# A nanobody against the strands and helix of a bacterial hydrolase

The surface this binder covers combines several β-strands, a neighbouring helical stretch and the loops around them. It is largely hydrophobic, with polar and charged groups among the nonpolar ones. The target is an alpha/beta-hydrolase superfamily hydrolase or acyltransferase from Pseudomonadota, possibly just one domain of it.

Target sequence: MSTFMYGANVHANGIRQHYLRFGGQQGERKARPSIVIIPGITSPAVTWAFVGERFGLHYDTYVLDVRGRGLSEASASLDYSLDAQSRDVIEFARELDLKDYIIVGHSMGARIGARAAATQPPA

Starting nanobody: EVQLVESGGGLVQPGGSLTLSCAASGFTSSIGVMAWYRQAPGKKRELVAYIFNNGYTNYMKSVKGRFTISRDNAKNSVYLQMNSLRAEDTAVYYCAAVDRLGYREYWGQGTLVTVSS

Computed backbone of the complex, before any changes:
């Protein structure tokens, strides 16, 4: 059975950020930290849906579209620095009121996640 | 062998309609999400719309309200109904599919849509 719930937008750090949600805050997941997945630089969130499905079996899970990717805001005038992308993740978590979360990243997404954790490590 | 085959592309006038189809074959497990991408000349490929197993859909901002993605699970097919077409919709359209639990993303060869008078 799929753990996919929905995709949605949130306005955070001055842009529209799109994400996919898996699992949800039900049963044993409620007592566990949320998982925030940051795909690599060229990958929209949907290409990582299989990772979200796996994590969603045990955790409330969010797979982000990094700015410029998937359905997130992609204006040519946006700041695409590592700092801006890291701030996106921090503000995403704040806007969704994620109190206890773990960042999981791949390639550039790991660099984004590491910088976000270093500036504001929630868990 | 997994294959995705797009069809339905062509030349259409602004304001016109076109339906793209994508038939998937060779999958041994369920397809978790199917999507349409497009790539216009000189631009990078962009996600247009996606549809999950449970029927949930979403769209890029510029096509929302004009395009409708749907899937036929019995045929392992995904469709893109494109209405109110504009010149900026001109692109090669690609079908993609992601296994629900596997680490694989599959792509079709693309079908050209040209919106021109």
């Amino acid at each position: 059975m799929s753990t996919f719930m929905y995709g949605a937008n949130v306005h955070a750090n001055g842009i529209r950020q799109h994400y996919l949600r898996f699992g949800g805050q039900q049963g044993e997941r409620k007592a566990r930290p949320s998982i925030v997945i940051i795909p690599g630089i060229t990958s929209p969130a949907v290409t990582w849906a299989f990772v979200g499905e796996r994590f969603g079996l045990h955790y409330d899970t969010y797979v982000l579209d990094v700015r410029g990717r998937g359905l997130s805001e992609a204006s040519a005038s946006l700041d695409y620095s590592l700092d801006a992308q890291s701030r996106d993740v921090i503000e995403f978590a704040r806007e969704l009121d994620l109190k206890d979360y773990i960042i999981v990243g791949h390639s550039m997404g790991a660099r984004i996640g590491a910088r976000a954790a270093a500036t504001q490590p929630p868990a | 062998e997994v294959q995705l085959v797009e069809s339905g592309g062509g030349l259409v006038q602004p304001g016109g309609s076109l339906t793209l189809s994508c038939a998937a074959s060779g999958f041994t497990s369920s397809i978790g999400v199917m999507a349409w991408y497009r790539q216009a000349p000189g631009k990078k490929r962009e996600l247009v719309a996606y549809i999950f197993n449970n029927g949930y859909t979403n769209y890029m901002k510029s096509v929302k309200g004009r395009f409708t993605i749907s899937r036929d699970n019995a045929k392992n097919s995904v469709y893109l109904q494109m209405n109110s077409l504009r010149a900026e919709d001109t692109a090669v359209y690609y079908c993609a599919a992601v296994d629900r639990l596997g680490y694989r993303e599959y792509w079709g060869q693309g079908t050209l849509v040209t919106v021109s008078s």

All structures and binding effects here are computed estimates, presumably reasonable but not measured. Residues are numbered sequentially along each chain, without an antibody numbering scheme.

At the start, the binder's CDR2 lies mainly across the strands, CDR3 meets the helix, and framework residues Tyr37 and Leu47 reach the adjoining loops. Each step mutates the parent sequence, meaning the best design so far.

## CDR3 at the helix and the edge of CDR2

After N58T and Y103T, the binder is predicted to bind more loosely. In the parent, Asn58 rests against target Leu71 and Tyr103 against target Phe50. The variant cannot be placed reliably, and the cost cannot be assigned to either mutation.

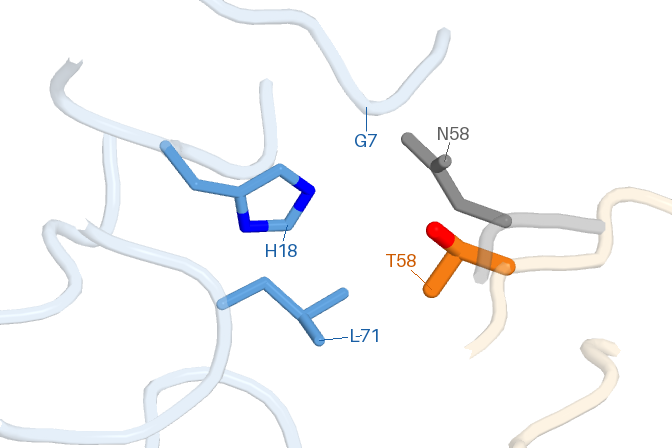
N58T beside target Gly7, His18 and Leu71, with the old side chain gray, the new one orange and target residues blue. Throughout, dashed lines are the polar contacts of just the one model drawn; a bond that most other predictions lack is treated as absent in the text.

The Y103G variant is expected to be far better able to bind. Tyr103 lies against target Phe50, whereas glycine hardly reaches it, so added contact here is not the explanation. Perhaps losing the bulky ring, or gaining backbone freedom, lets CDR3 settle more comfortably. Y103G enters the parent sequence.

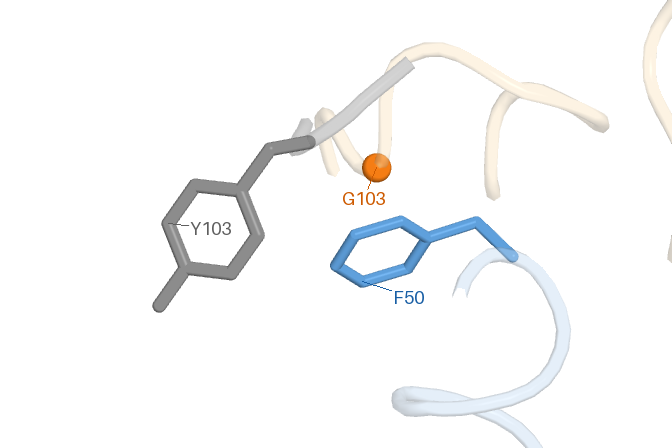
Y103G beside target Phe50.

My prediction is that G102E with E105N strengthens binding. Binder position 102 only grazes target Phe50 either way, and Asn105 meets target Thr47 as the glutamate does. Elsewhere, binder Phe52, Asn54 and Arg100 lose close packing with target Phe22, Phe4 and Glu53, respectively. These contacts do not explain the gain, and both mutations are carried forward without separate credit.

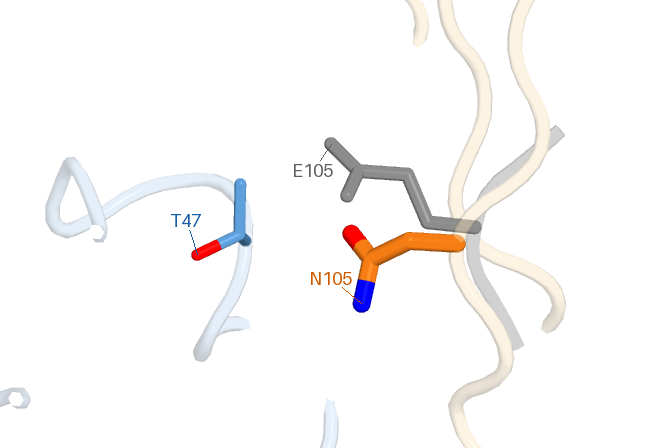
E105N beside target Thr47.

## CDR2 across the strands

The next step makes F52Q and R100K, and the predicted outcome is a steep decline. The parent's Phe52 sits among target Phe4, Leu20 and Ala49, while its Arg100 forms a salt bridge with target Glu53 and a backbone hydrogen bond to target Arg54. No dependable complex emerges to show what replaces these contacts.

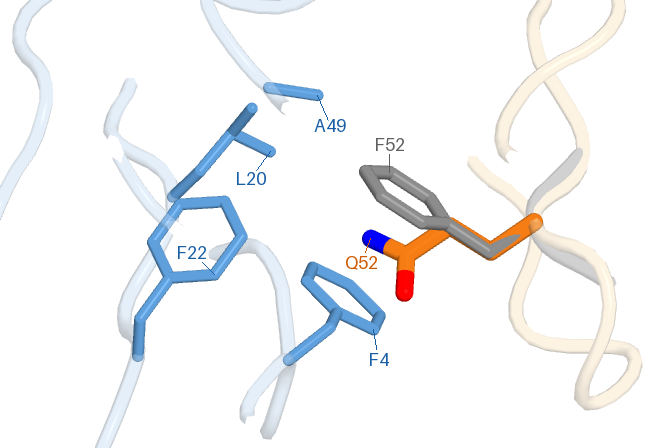
F52Q laid onto the earlier design's pose, with target Phe4, Leu20, Phe22 and Ala49.

In the Y50N variant, the modelled interaction is greatly weakened. Binder Tyr50 hydrogen-bonds to target His18 and nestles against that residue and target Leu20, Val46 and Leu71. Asparagine can also hydrogen-bond, but is probably too short and polar to cover this patch. The variant's placement is uncertain.

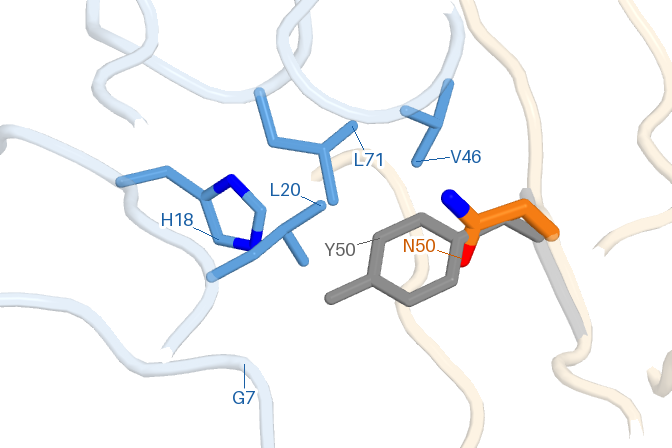
Y50N laid onto the earlier design's pose, with target His18, Leu20, Val46 and Leu71.

Relative to the parent sequence, F52D is predicted to be highly detrimental. The variant has no trustworthy placement, but a short, charged side chain is presumably costly to bury where the phenyl ring meets target Phe4, Leu20 and Ala49.

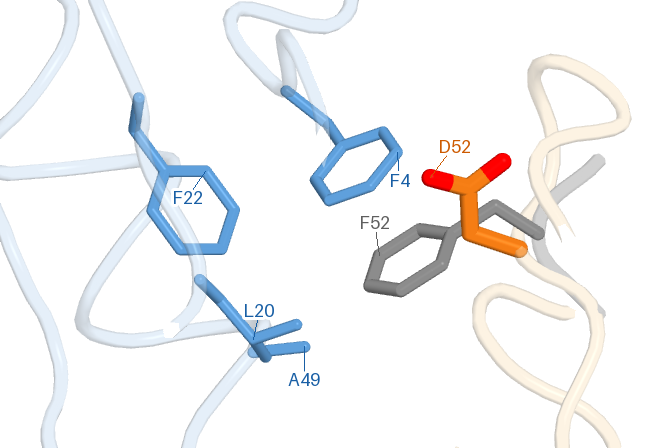
F52D laid onto the earlier design's pose, with target Phe4, Leu20, Phe22 and Ala49.

After F52Y, the binder is expected to bind much more loosely. Tyrosine keeps the contact with target Phe4 but loses Leu20 and Ala49, and binder Asn105 loses its packing against target Thr47. Only a hydroxyl is added, which suggests that this hydrophobic site has little room for a polar tip.

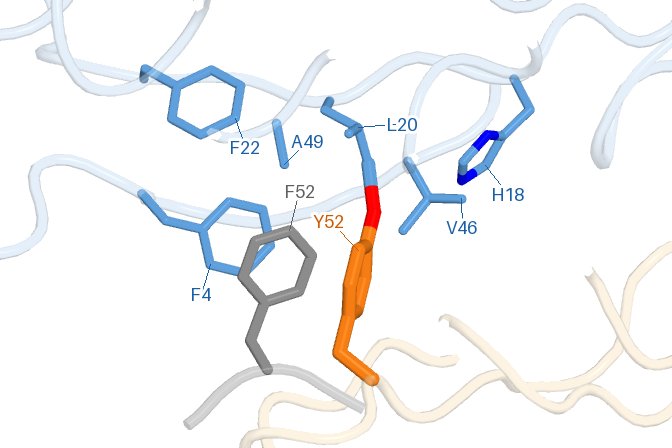
F52Y among target Phe4, His18, Leu20, Phe22, Val46 and Ala49.

The variant with Y56S and Y59I is predicted to be far less able to bind. The parent's Tyr56 covers target Phe4, Tyr6 and Gly7 and hydrogen-bonds to the Gly7 backbone, while its Tyr59 only brushes target Leu71. Losing Tyr56 is a plausible cause, but the mutations are not separated and the variant's position is unresolved.

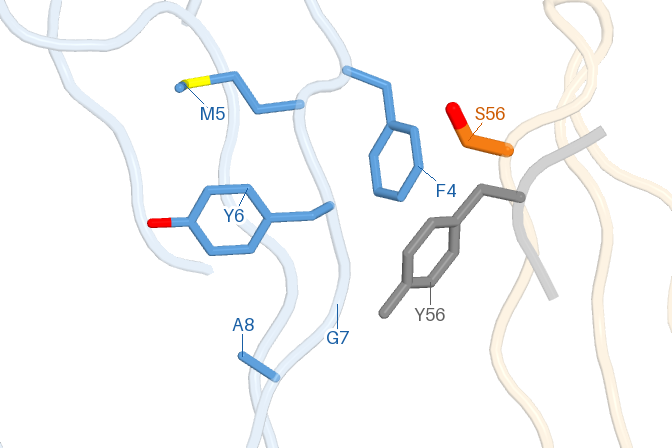
Y56S beside the target segment from Phe4 to Ala8.

## Around target Phe50 and Phe4

My prediction is that G103E weakens binding. Glutamate restores packing against target Phe50, while binder Phe52 and Arg100 regain theirs with target Phe22 and Glu53. More contact is therefore no guarantee of a better design. As with tyrosine at this position, the loop may prefer glycine's small size or flexibility.

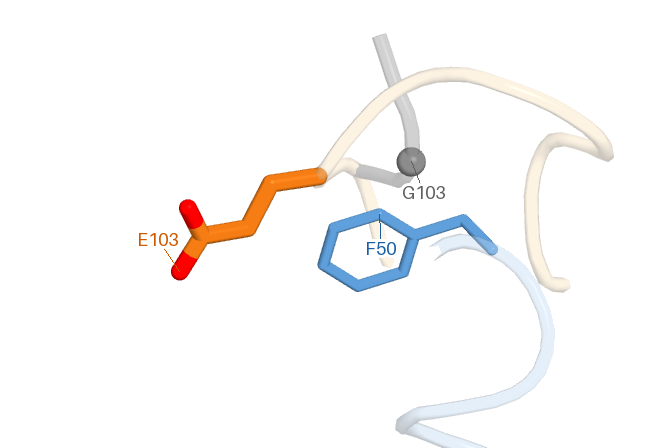
G103E beside target Phe50.

F52Q is now made alone, and the computed outcome is a large decline. The variant again lacks a reliable placement, so R100K is not needed for that effect. A polar amide is probably a poor substitute for the ring against target Phe4, Leu20 and Ala49.

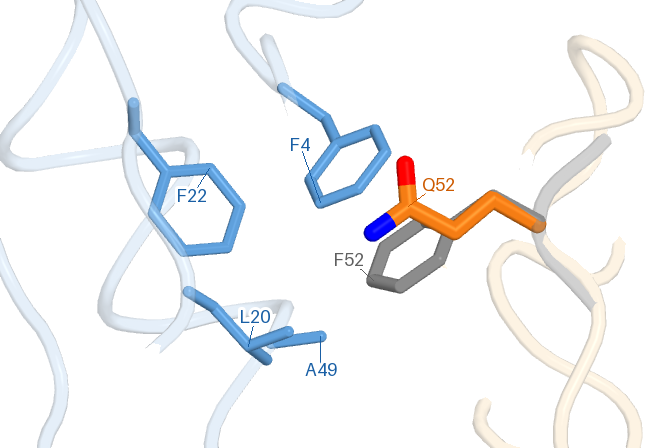
F52Q alone, laid onto the earlier design's pose, with target Phe4, Leu20, Phe22 and Ala49.

In the F52M variant, the modelled interaction is weakened. Methionine reaches target Phe4 but gives up Leu20 and Ala49. The cost is smaller than with glutamine, aspartate or tyrosine, suggesting that nonpolar character helps and that phenylalanine's shape adds something further.

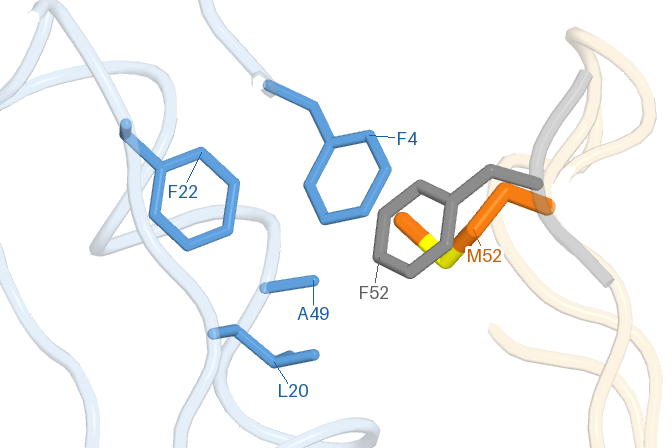
F52M among target Phe4, Leu20, Phe22 and Ala49.

Relative to the parent sequence, N54D is expected to be detrimental. Both side chains merely skim target Phe4, so the contacts offer no clear reason. A negative charge may be unwelcome beside this nonpolar patch.

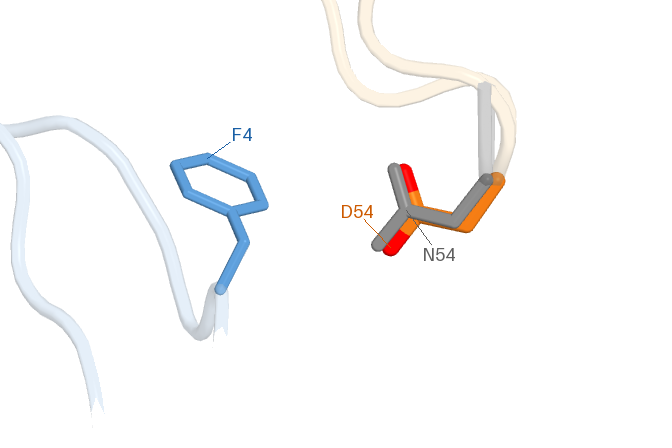
N54D beside target Phe4.

## The Leu71 loop and the helix around Val46

After Y59F, the binder is predicted to bind about as before. Either ring makes only glancing contact with target Leu71, so the hydroxyl seems to matter little. The parent sequence keeps Tyr59.

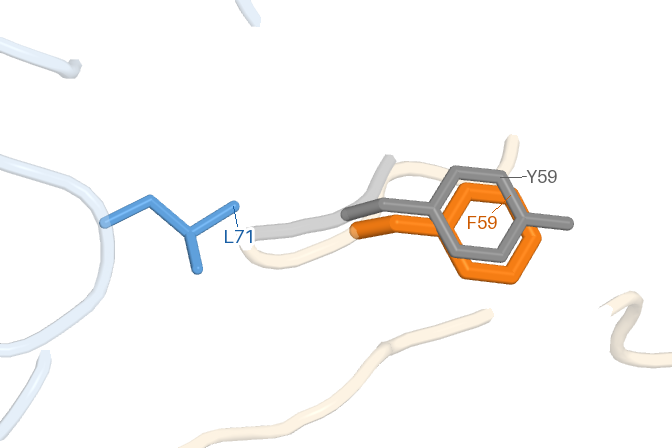
Y59F beside target Leu71.

The variant with N54D and V98T is expected to be much less able to bind. The faint contact of binder position 54 moves from target Phe4 to Met5. Binder Val98 lightly touches target Val46, Thr47 and Phe50, whereas threonine grazes only Val46. Since N54D alone costs less, the polar threonine probably adds to the loss.

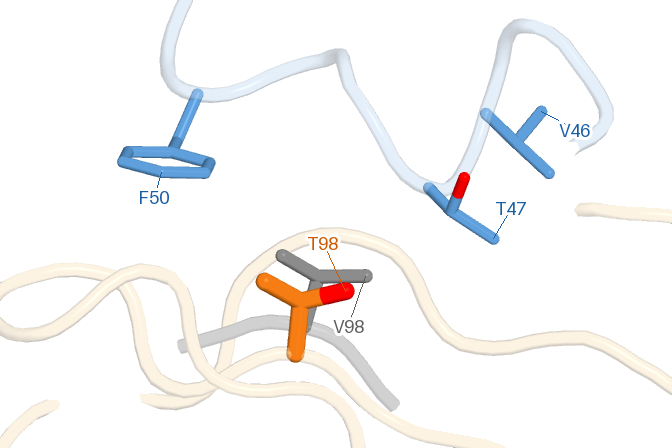
V98T beside target Val46, Thr47 and Phe50.

My prediction is that V33Y weakens binding. Both side chains lean on target Val46. Binder Asn54 gains packing with target Phe4, but binder Tyr37 loses it with target Pro44. The larger ring may disturb how the framework sits.

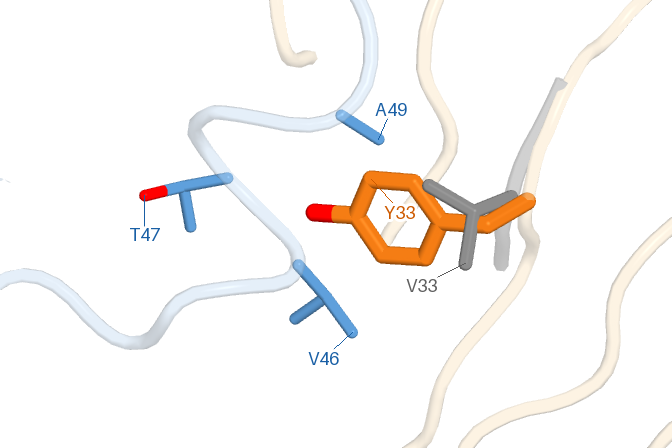
V33Y beside target Val46, Thr47 and Ala49.

The next step makes V98A and R100K, and the predicted outcome is a sharp decline. Ala98 has no consistent target contact, and Lys100 only brushes target Phe50, Glu53 and Arg54, without arginine's salt bridge. The binder shifts, and its Val33 loses target Val46. Keeping the positive charge does not preserve the ion pair here, although neither mutation can be blamed alone.

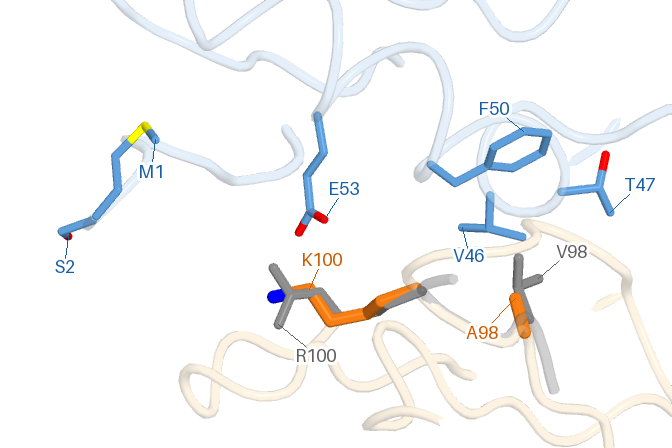
R100K and V98A with target Met1, Ser2, Val46, Thr47, Phe50 and Glu53.

## From the His18 strand to the helix at Ala49

In the Y50R variant, the modelled interaction is severely weakened. The binder docks differently: Arg50 meets target Met5 and pairs with target Glu53, leaving tyrosine's patch around target His18 and Leu20. Together with Y50N, this suggests that the patch needs an aromatic surface as well as a hydrogen-bonding group.

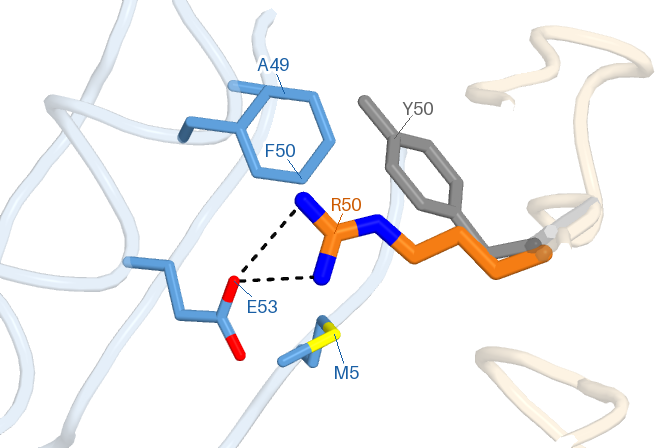
Y50R with the old binder laid onto the new pose, beside target Met5, Ala49, Phe50 and Glu53.

Relative to the parent sequence, N58L with E102I is predicted to be strongly detrimental. The parent's Asn58 rests against target Leu71, and its Glu102 scarcely reaches target Phe50. Both mutations add hydrophobic surface, but without a reliable complex the cause remains open.

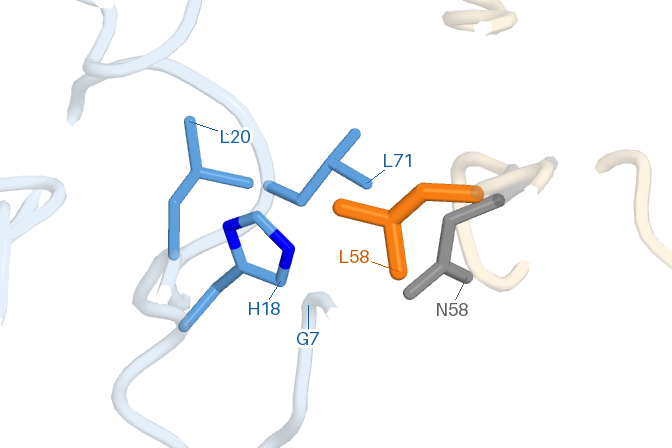
N58L laid onto the earlier design's pose, with target Gly7, His18, Leu20 and Leu71.

After G32L, the binder is expected to bind more tightly. Glycine at this CDR1 position makes no lasting contact, whereas leucine settles against target Ala49 and Phe50. Binder Phe52 also regains target Phe22, although binder Val33 loses target Val46. Covering more of the helix's nonpolar face plausibly explains the gain, and G32L is kept.

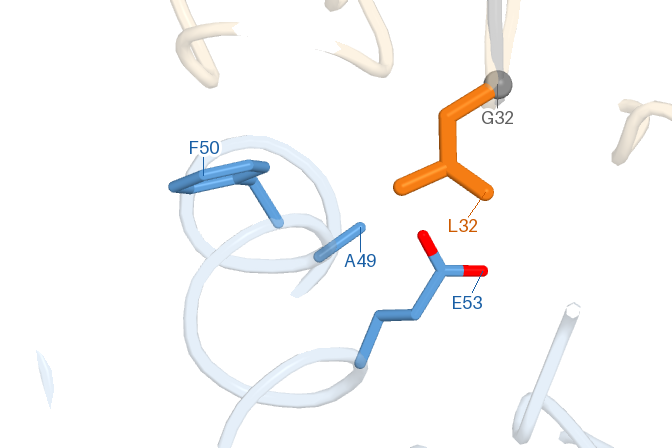
G32L beside target Ala49, Phe50 and Glu53.

## The whole interface

The best design of the series carries G32L, G102E, Y103G and E105N. It is predicted to bind far better than the starting nanobody, and its interface is modelled with confidence.

Final sequence: EVQLVESGGGLVQPGGSLTLSCAASGFTSSILVMAWYRQAPGKKRELVAYIFNNGYTNYMKSVKGRFTISRDNAKNSVYLQMNSLRAEDTAVYYCAAVDRLEGRNYWGQGTLVTVSS

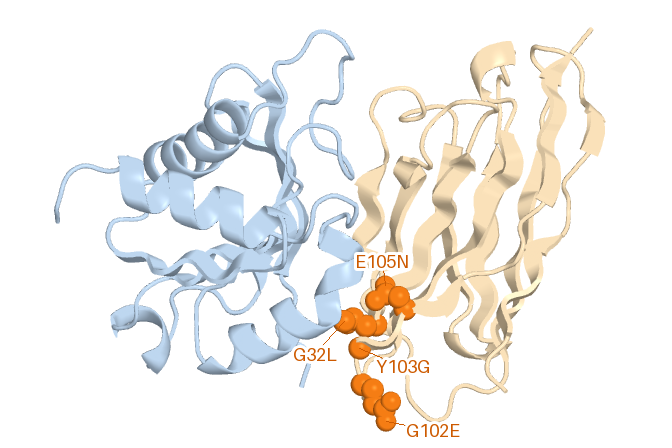
The final complex, with the target pale blue, the binder pale orange and side chains that differ from the start as orange spheres.

The predictions favor an aromatic CDR2 core. Binder Tyr50 combines hydrophobic packing with a hydrogen bond to target His18, and binder Phe52 fits among target Phe4, Leu20, Phe22 and Ala49. Binder Tyr56 along target Gly7, Asn58 at target Leu71, Val98 near the helix and Arg100 at target Glu53 also look worth keeping, though each is changed only alongside another mutation.

Against the helix, the predictions favor a binder with nonpolar leucine at 32, glycine at 103, and Glu102 together with Asn105, which in the final model hydrogen-bonds to the backbone of target Thr47. Framework Tyr37 and Leu47 supply further packing, but no alternatives are tested.

The predictions argue against replacing the binder's rings at 50 and 52, even with a close relative such as tyrosine at 52. They also disfavor a bulky ring at 33, aspartate at 54, and tyrosine or glutamate at 103, despite the extra contact those last two make.